Target, a class I SAM-dependent methyltransferase from Treponema pedis (possibly a single domain of it): MYDIIAKNYSEIFPVDNGFSESIYKYYQEKNIKPQNIRILDVGCAVGDLSLKLSGYGFNIVGIDLSESMLAIAKSKICGQSNLKFEKLNMLDIQKLGKFDIVICFGNTVSHLKNEKEIEDFFIAVYNILNADGIFY

Starting design, a 90-residue minibinder: MTKEELKKLALKLLEAAVELGQFIKDVLKDPKLTVSVRIKITKNGETLKVELEVSSKSPDTPEITVKAPAEEVLSKSIKEIFKEMLKEKN

The two are predicted to dock like this:
């Protein structure tokens, strides 16, 4: 299912432009330049949200477990150094360093198998958030 | 809320988010409506501001987003939370 959807994901599930713009405006009002902000996109799929955010100048790391979705996401990188995609389990995000925003949209959290994994994920999120950081 | 409180409440918060989303879909009875309930956590020093954020969208309407504090969601019935969210919508 994911592999078939991955080839057509952008055409079926368009990017939410309102969310990305709201993040940009939040930092603009604080006079914080996007290049000083690191964002983690947990469950990035084919990378449309990550790509949109990178267009504002944010530093984006997108992670997913689907190699077919990541292949599509990586194909969208056109030389920009502020956008990276990596295969990584959401329970291992502490390996990535610190972030100002962590995003976990859609049904990504439904892949956590039990209460222990849910607890571990949220603790990992807390640990990788910088001061005044936000999880969505 | 503290880190330890978040750890203890993480499952309950996810369950509440799912129940709230399903309740909203059932009440509105619009099969084209997309309802997304998210847990938003803002780190403020050593404490956390934890909210449930509800977004709804249909093909014919703009996206609407409202927020409820996690403490209220965990202490109140789903009907009470939904009524409070409707008051804040406008």
């Amino acid at each position: 299912m994911y592999d078939i959807i991955a080839k057509n994901y952008s055409e079926i599930f368009p990017v939410d432009n309102g969310f990305s713009e709201s993040i940009y405006k939040y930092y603009q009002e604080k006079n914080i330049k996007p290049q000083n902000i690191r964002i983690l996109d947990v469950g990035c799929a084919v990378g449309d949200l990550s790509l949109k955010l990178s267009g504002y100048g944010f530093n984006i790391v997108g992670i997913d477990l689907s190699e077919s979705m990541l292949a599509i996401a990586k194909s969208k990188i056109c030389g920009q150094s502020n956008l990276k995609f990596e295969k990584l389990n959401m329970l291992d995000i502490q390996k990535l360093g610190k972030f100002d925003i962590v995003i976990c949209f859609g049904n990504t959290v439904s892949h956590l198998k039990n209460e222990k994994e849910i607890e571990d994920f949220f603790i990992a999120v807390y640990n990788i958030l910088n001061a005044d950081g936000i999880f969505y | 809320m503290t880190k330890e409180e978040l750890k203890k409440l993480a499952l309950k918060l996810l369950e509440a988010a799912v129940e709230l989303g399903q309740f909203i879909k059932d009440v509105l009875k619009d099969p084209k409506l997309t309802v997304s309930v998210r847990i938003k956590i803002t780190k403020n020093g050593e404490t956390l501001k934890v909210e449930l954020e509800v977004s709804s969208k249909s093909p014919d309407t703009p996206e609407i987003t409202v927020k409820a504090p996690a403490e209220e969601v965990l202490s109140k019935s789903i009907k009470e939370i939904f009524k409070e969210m409707l008051k804040e919508k406008n």

The binder's first helix lay against a target helix running from about Glu115 to Asn127, while its first strand paired with the target strand from Asp132 to Tyr136. All structures and outcomes here came from structure prediction, and no binding was measured. Each mutant was compared with the parent, the best design up to that point.

For the Glu46 to Ile mutant, predicted affinity declined sharply. This binder loop residue had only grazed target Tyr126, and the mutant could not be placed confidently on the target. So faint a contact does not explain the loss, though the loop may need a polar residue here.

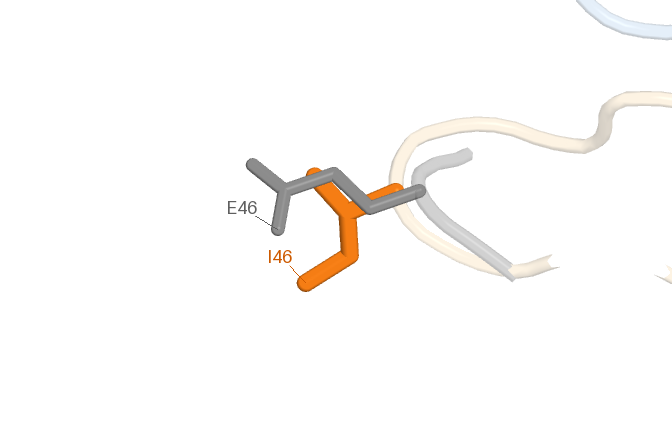
Glu46 to Ile on the parent's pose, with no target residue near enough to draw; close-ups show old side chains in gray, new ones in orange and target residues in blue. These views use one predicted model apiece and draw its polar contacts as dashes; the discussion ignores those that don't recur across predictions.

With Lys25 to Arg applied, modelled binding was maintained. Neither side chain made steady contact with the target from this spot in the first helix, and the charge was conserved. The parent was kept.

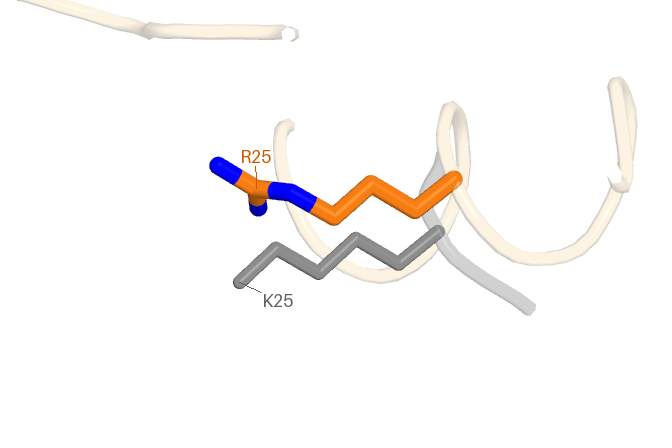
Lys25 to Arg, with no target residue in range.

Following Arg38 to Phe, Lys43 to Met and Leu48 to Arg, the binder was predicted to bind far more weakly. No reliable pose emerged. In the parent, Arg38 had rested on target Phe105, and Leu48, in the second strand, on target Tyr126. Lys43 had lain against target Tyr126 and Leu129, hydrogen bonding to their backbone, while its own backbone paired with target Asp132 and Gly133. Methionine lacks lysine's amino group, but any of the three mutations could have been responsible.

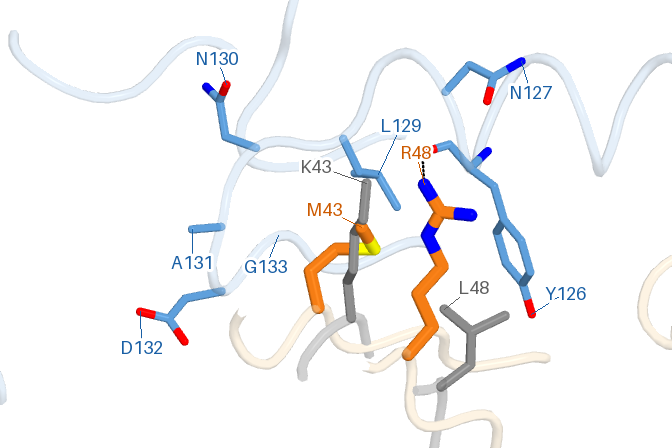
Lys43 to Met and Leu48 to Arg, near target Tyr126, Leu129, Asp132 and Gly133.

Combining Leu14 to Met, Lys43 to Ala and Glu53 to Asp was computed to be highly detrimental. Again the binder found no dependable position. Leu14 had sat against target Val109, Ile118 and Phe122, whereas Glu53 had only brushed target Tyr136. Alanine removed both the reach and the charge of Lys43, a plausible cause that this mutant did not isolate.

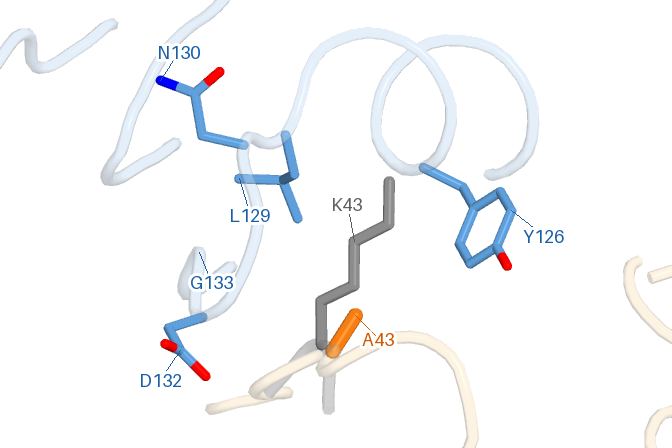
Lys43 to Ala, near target Tyr126, Leu129, Asp132 and Gly133.

For Leu48 to Ile, predicted affinity declined. Isoleucine still touched target Tyr126, but the pose shifted, and binder Ile39 came to rest on target Phe122. Since the two side chains are equally large and hydrophobic, shape probably mattered: isoleucine branches closer to the backbone.

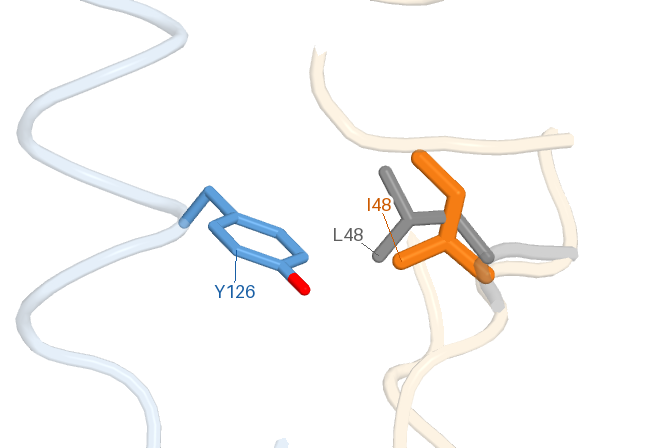
Leu48 to Ile, beside target Tyr126.

With Lys7 to Arg, Ala10 to Ile and Lys89 to Ala applied, binding was expected to be enhanced. Lys7 had leaned on target Glu119 and Ile123; arginine kept the Ile123 contact and formed a salt bridge with target Asp120. Ile10 covered target Glu119 as well as the Phe122 that alanine had reached. Binder Leu11 gained target Ile118 and Glu119, while Leu14 slipped from Ile118. Position 89, in the third helix, made no steady contact. Charge pairing and fuller packing may both have helped, and all three mutations entered the new parent.

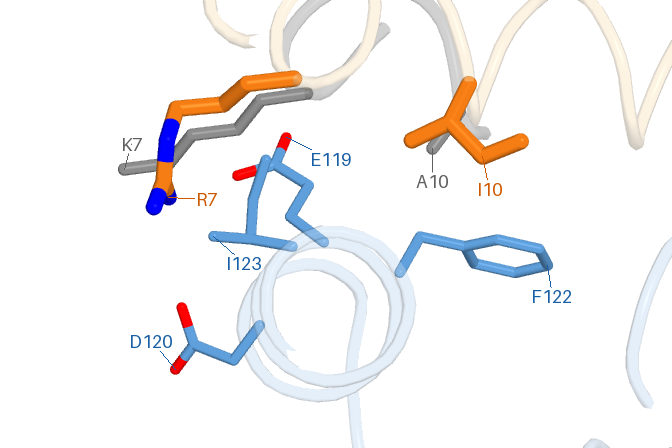
Lys7 to Arg and Ala10 to Ile, with the old binder laid onto the new pose, beside target Glu119, Asp120, Phe122 and Ile123.

Following Lys3 to Leu and Leu14 to Phe, the binder was predicted to bind more weakly. Leu3 kept target Tyr126 but gave up lysine's contact with target Ile123 and hydrogen bond to Asn127. Phe14 reached target Ile5, Tyr9, Val109 and Phe122, far more than the parent's leucine, yet binder Ile10 and Leu11 both lost target Glu119. The ring may have nudged the helix, or the loss at position 3 may have outweighed its added packing.

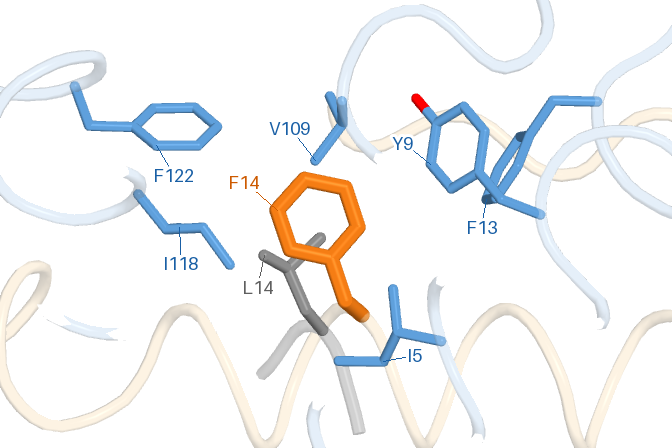
Leu14 to Phe, among target Ile5, Tyr9, Val109, Ile118 and Phe122.

The Lys25 to Leu and Glu63 to Lys mutant was judged strongly detrimental in the model. No trustworthy pose was found. Lys25 had no steady target contact, and loop residue Glu63 had sat near the like-charged target Asp16, so reversing its charge might have seemed helpful. The contacts leave this result unexplained.

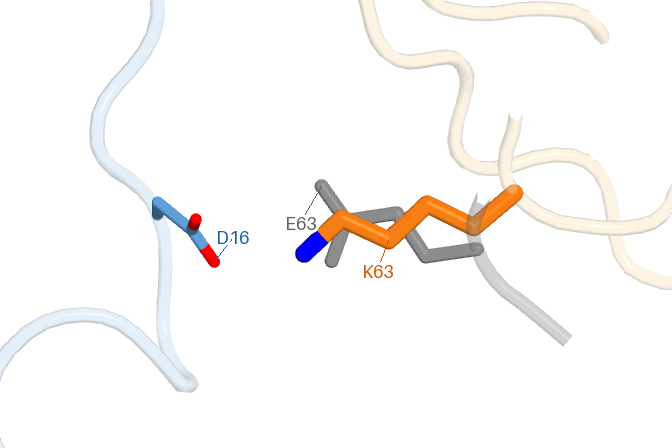
Glu63 to Lys on the parent's pose, near target Asp16.

For Leu14 to Glu with Lys40 to Ile, computed affinity fell steeply. Glu14 lay against target Phe122, putting a charge on a hydrophobic surface. In the first strand, Lys40 had spanned target Ile134 and Tyr136, but the shorter isoleucine reached only Tyr136. Either change could have been costly.

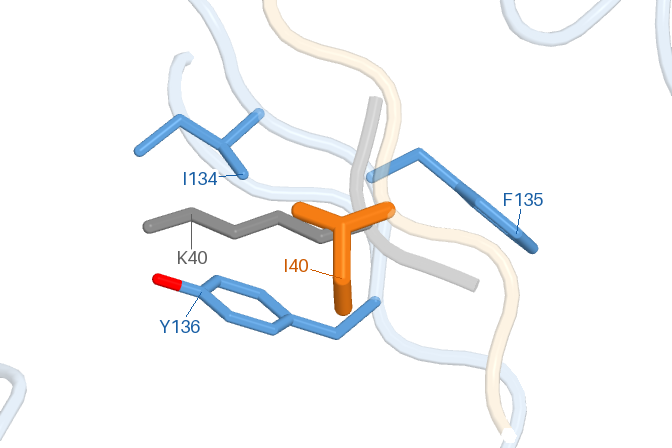
Lys40 to Ile, beside target Ile134, Phe135 and Tyr136.

With Lys67 to Leu and Ala68 to Ile applied, predicted binding was enhanced. Neither third-strand position held a steady target contact before or after, so the interface offers no direct explanation. The hydrophobic pair may have steadied the binder's own sheet. Both mutations were carried forward.

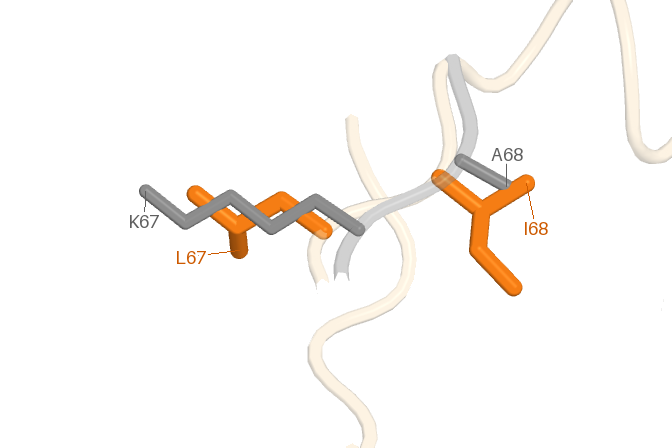
Lys67 to Leu and Ala68 to Ile, with no target residue in range.

Following Arg38 to Val, modelled binding was weaker. In this parent, arginine had rested on target Phe105 and hydrogen bonded to the backbone of target Pro14. Valine touched target Phe13, Phe105 and Tyr136 but could not make that bond. Binder Leu6 also lost target Phe122, and Glu46 lost a hydrogen bond to target Tyr126. A long side chain with a polar tip apparently suited this spot better.

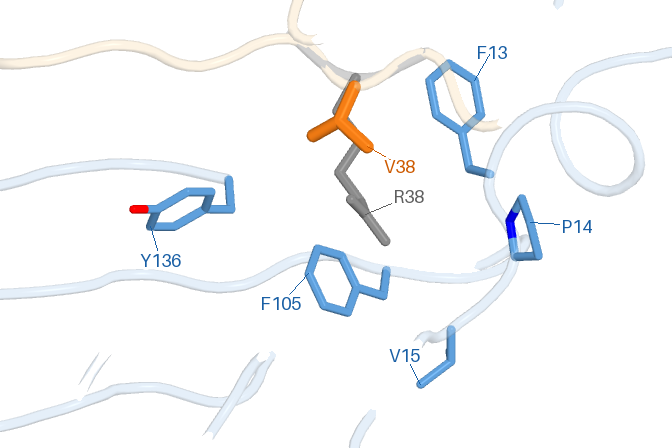
Arg38 to Val, among target Phe13, Pro14, Phe105 and Tyr136.

The Val37 to Ile and Leu48 to Phe mutant was predicted to be very detrimental. First-strand Val37 had both touched target Ile12 and paired with its backbone; isoleucine did neither. Phe48 stayed on target Tyr126, but binder Lys43 lost its packing and hydrogen bond there, and Glu46 lost a hydrogen bond too. The larger ring may have crowded those neighbors, though the two mutations were not separated.

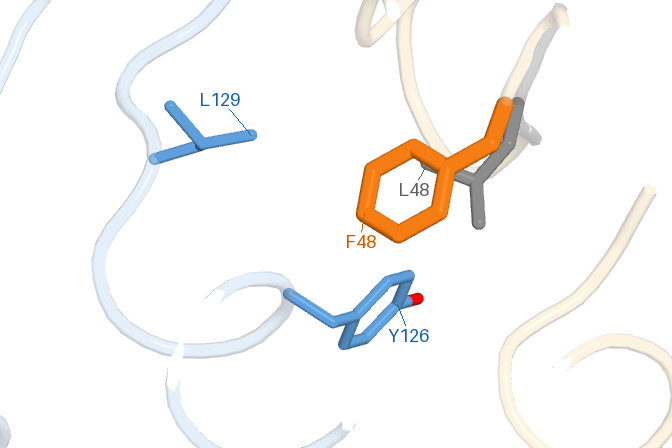
Leu48 to Phe, beside target Tyr126 and Leu129.

For Leu11 to Arg with Leu14 to Val, expected affinity dropped heavily. Arg11 formed a salt bridge with target Glu115 and kept Glu119, but gave up leucine's contacts with target Met1 and Ile118. Val14 lost target Ile5 and Phe122 and only skimmed Ile118. The pose shifted, moving binder Leu6 from target Phe122 to Ile123 and Tyr126, and bringing binder Glu15 near the like-charged target Glu115. The salt bridge seemingly could not offset the lost hydrophobic packing.

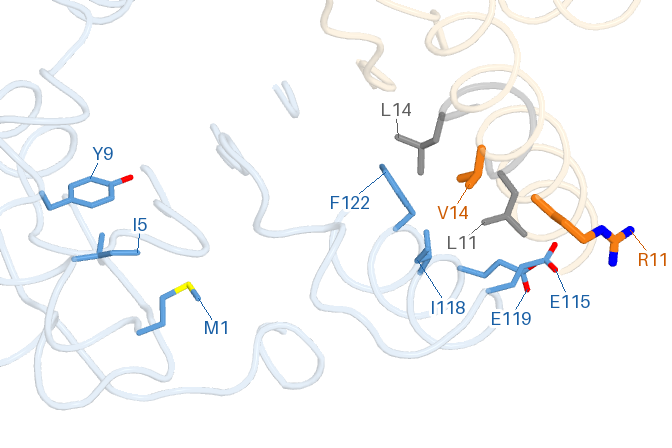
Leu11 to Arg and Leu14 to Val, near target Met1, Ile5, Glu115, Ile118, Glu119 and Phe122.

With Arg7 to Tyr and Leu48 to Val applied, predicted binding was greatly reduced. The mutant had no convincing pose. Arg7, although close to target Lys116, had formed salt bridges with target Glu119 and Asp120, which neutral tyrosine cannot do. Valine at 48 shared isoleucine's early branch and offered target Tyr126 less surface. Both may have contributed.

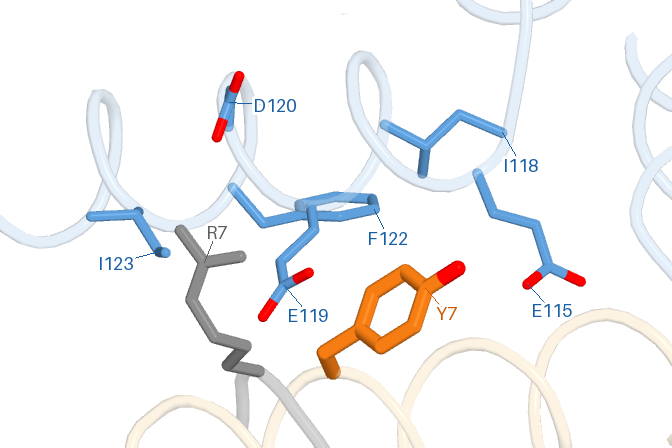
Arg7 to Tyr, beside target Glu119, Asp120, Phe122 and Ile123.

Following Lys12 to Glu, Val35 to Asp and Lys43 to Ile, the binder was expected to bind far more weakly. Its placement was once more uncertain. Lys12 had made only glancing contact with target Met1, as had Val35 with target Ile12 and Pro14. Losing the hydrogen-bonding tip of Lys43 was again a suspect, but aspartate at 35 could also have disturbed the first strand.

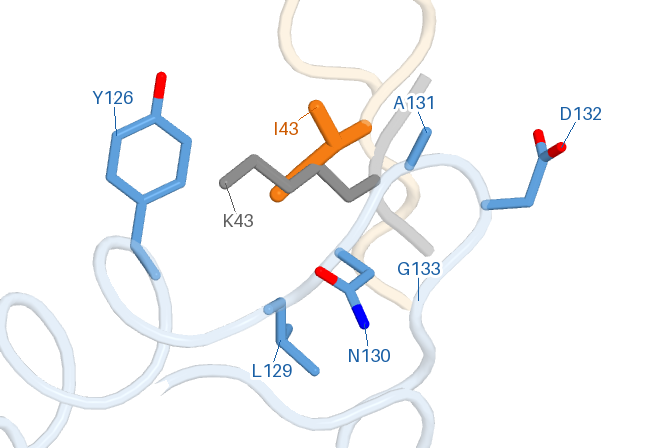
Lys43 to Ile, near target Tyr126, Leu129, Asp132 and Gly133.

The Ser55 to Val mutant was computed to be beneficial. Neither side chain made steady target contact from this second-strand position. Elsewhere, binder Val18 gained target Tyr9, Ser36 gained target Phe13, and Ile39 formed a backbone hydrogen bond to Tyr9, while Glu46 lost one hydrogen bond to target Tyr126. Valine favors strands and may have firmed up the sheet, an indirect effect. The mutation was kept.

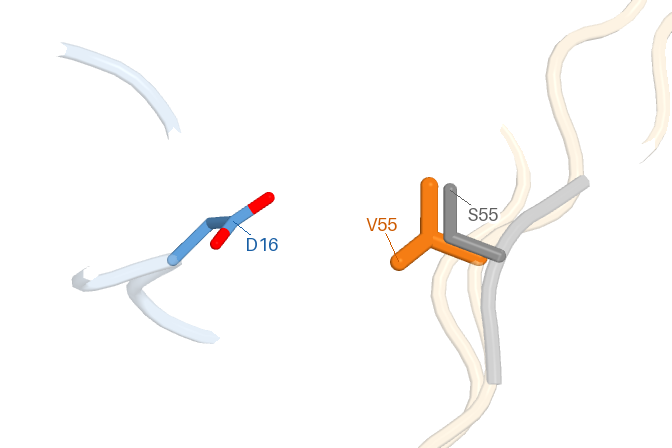
Ser55 to Val, near target Asp16.

The best design carried Arg7, Ile10, Val55, Leu67, Ile68 and Ala89. It had a confidently modelled interface and was predicted to bind far better than the starting design.

Its sequence: MTKEELRKLILKLLEAAVELGQFIKDVLKDPKLTVSVRIKITKNGETLKVELEVVSKSPDTPEITVLIPAEEVLSKSIKEIFKEMLKEAN

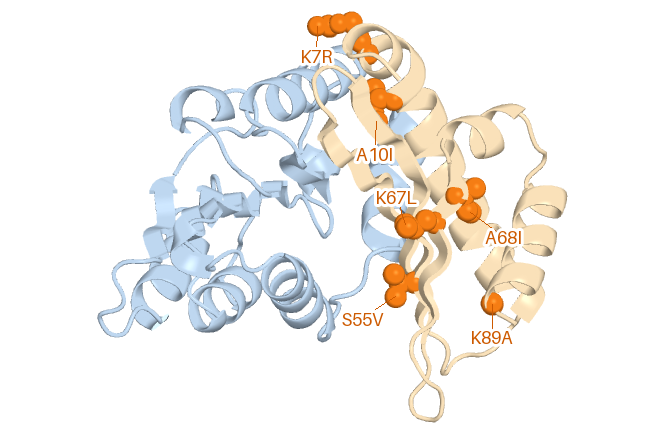
The final complex, with the target in pale blue, the binder in pale orange and side chains that differ from the start as orange spheres.

The predictions favored a binder that holds this target with both a helix and a strand. On the helix, they favored hydrophobic Leu6, Ile10, Leu11 and Leu14 over the target patch around Phe122 and Ile118, flanked by Arg7 at target Asp120 and Lys3 at target Asn127. On the strand, they favored backbone pairing from Val37, Ile41 and Lys43 to target Ile12, Phe135 and Asp132 to Gly133, with long, basic side chains at 38, 40 and 43. Leucine at 48 suited target Tyr126, and hydrophobic residues at 55, 67 and 68 were favored without steady target contact.

Singly, the predictions disfavored isoleucine at 46 or 48 and valine at 38. Every mutant that replaced Lys43 or Leu14 also fared worse, although each carried other mutations. Extra contacts or a new salt bridge were not enough in mutants that gave up existing packing or hydrogen bonds.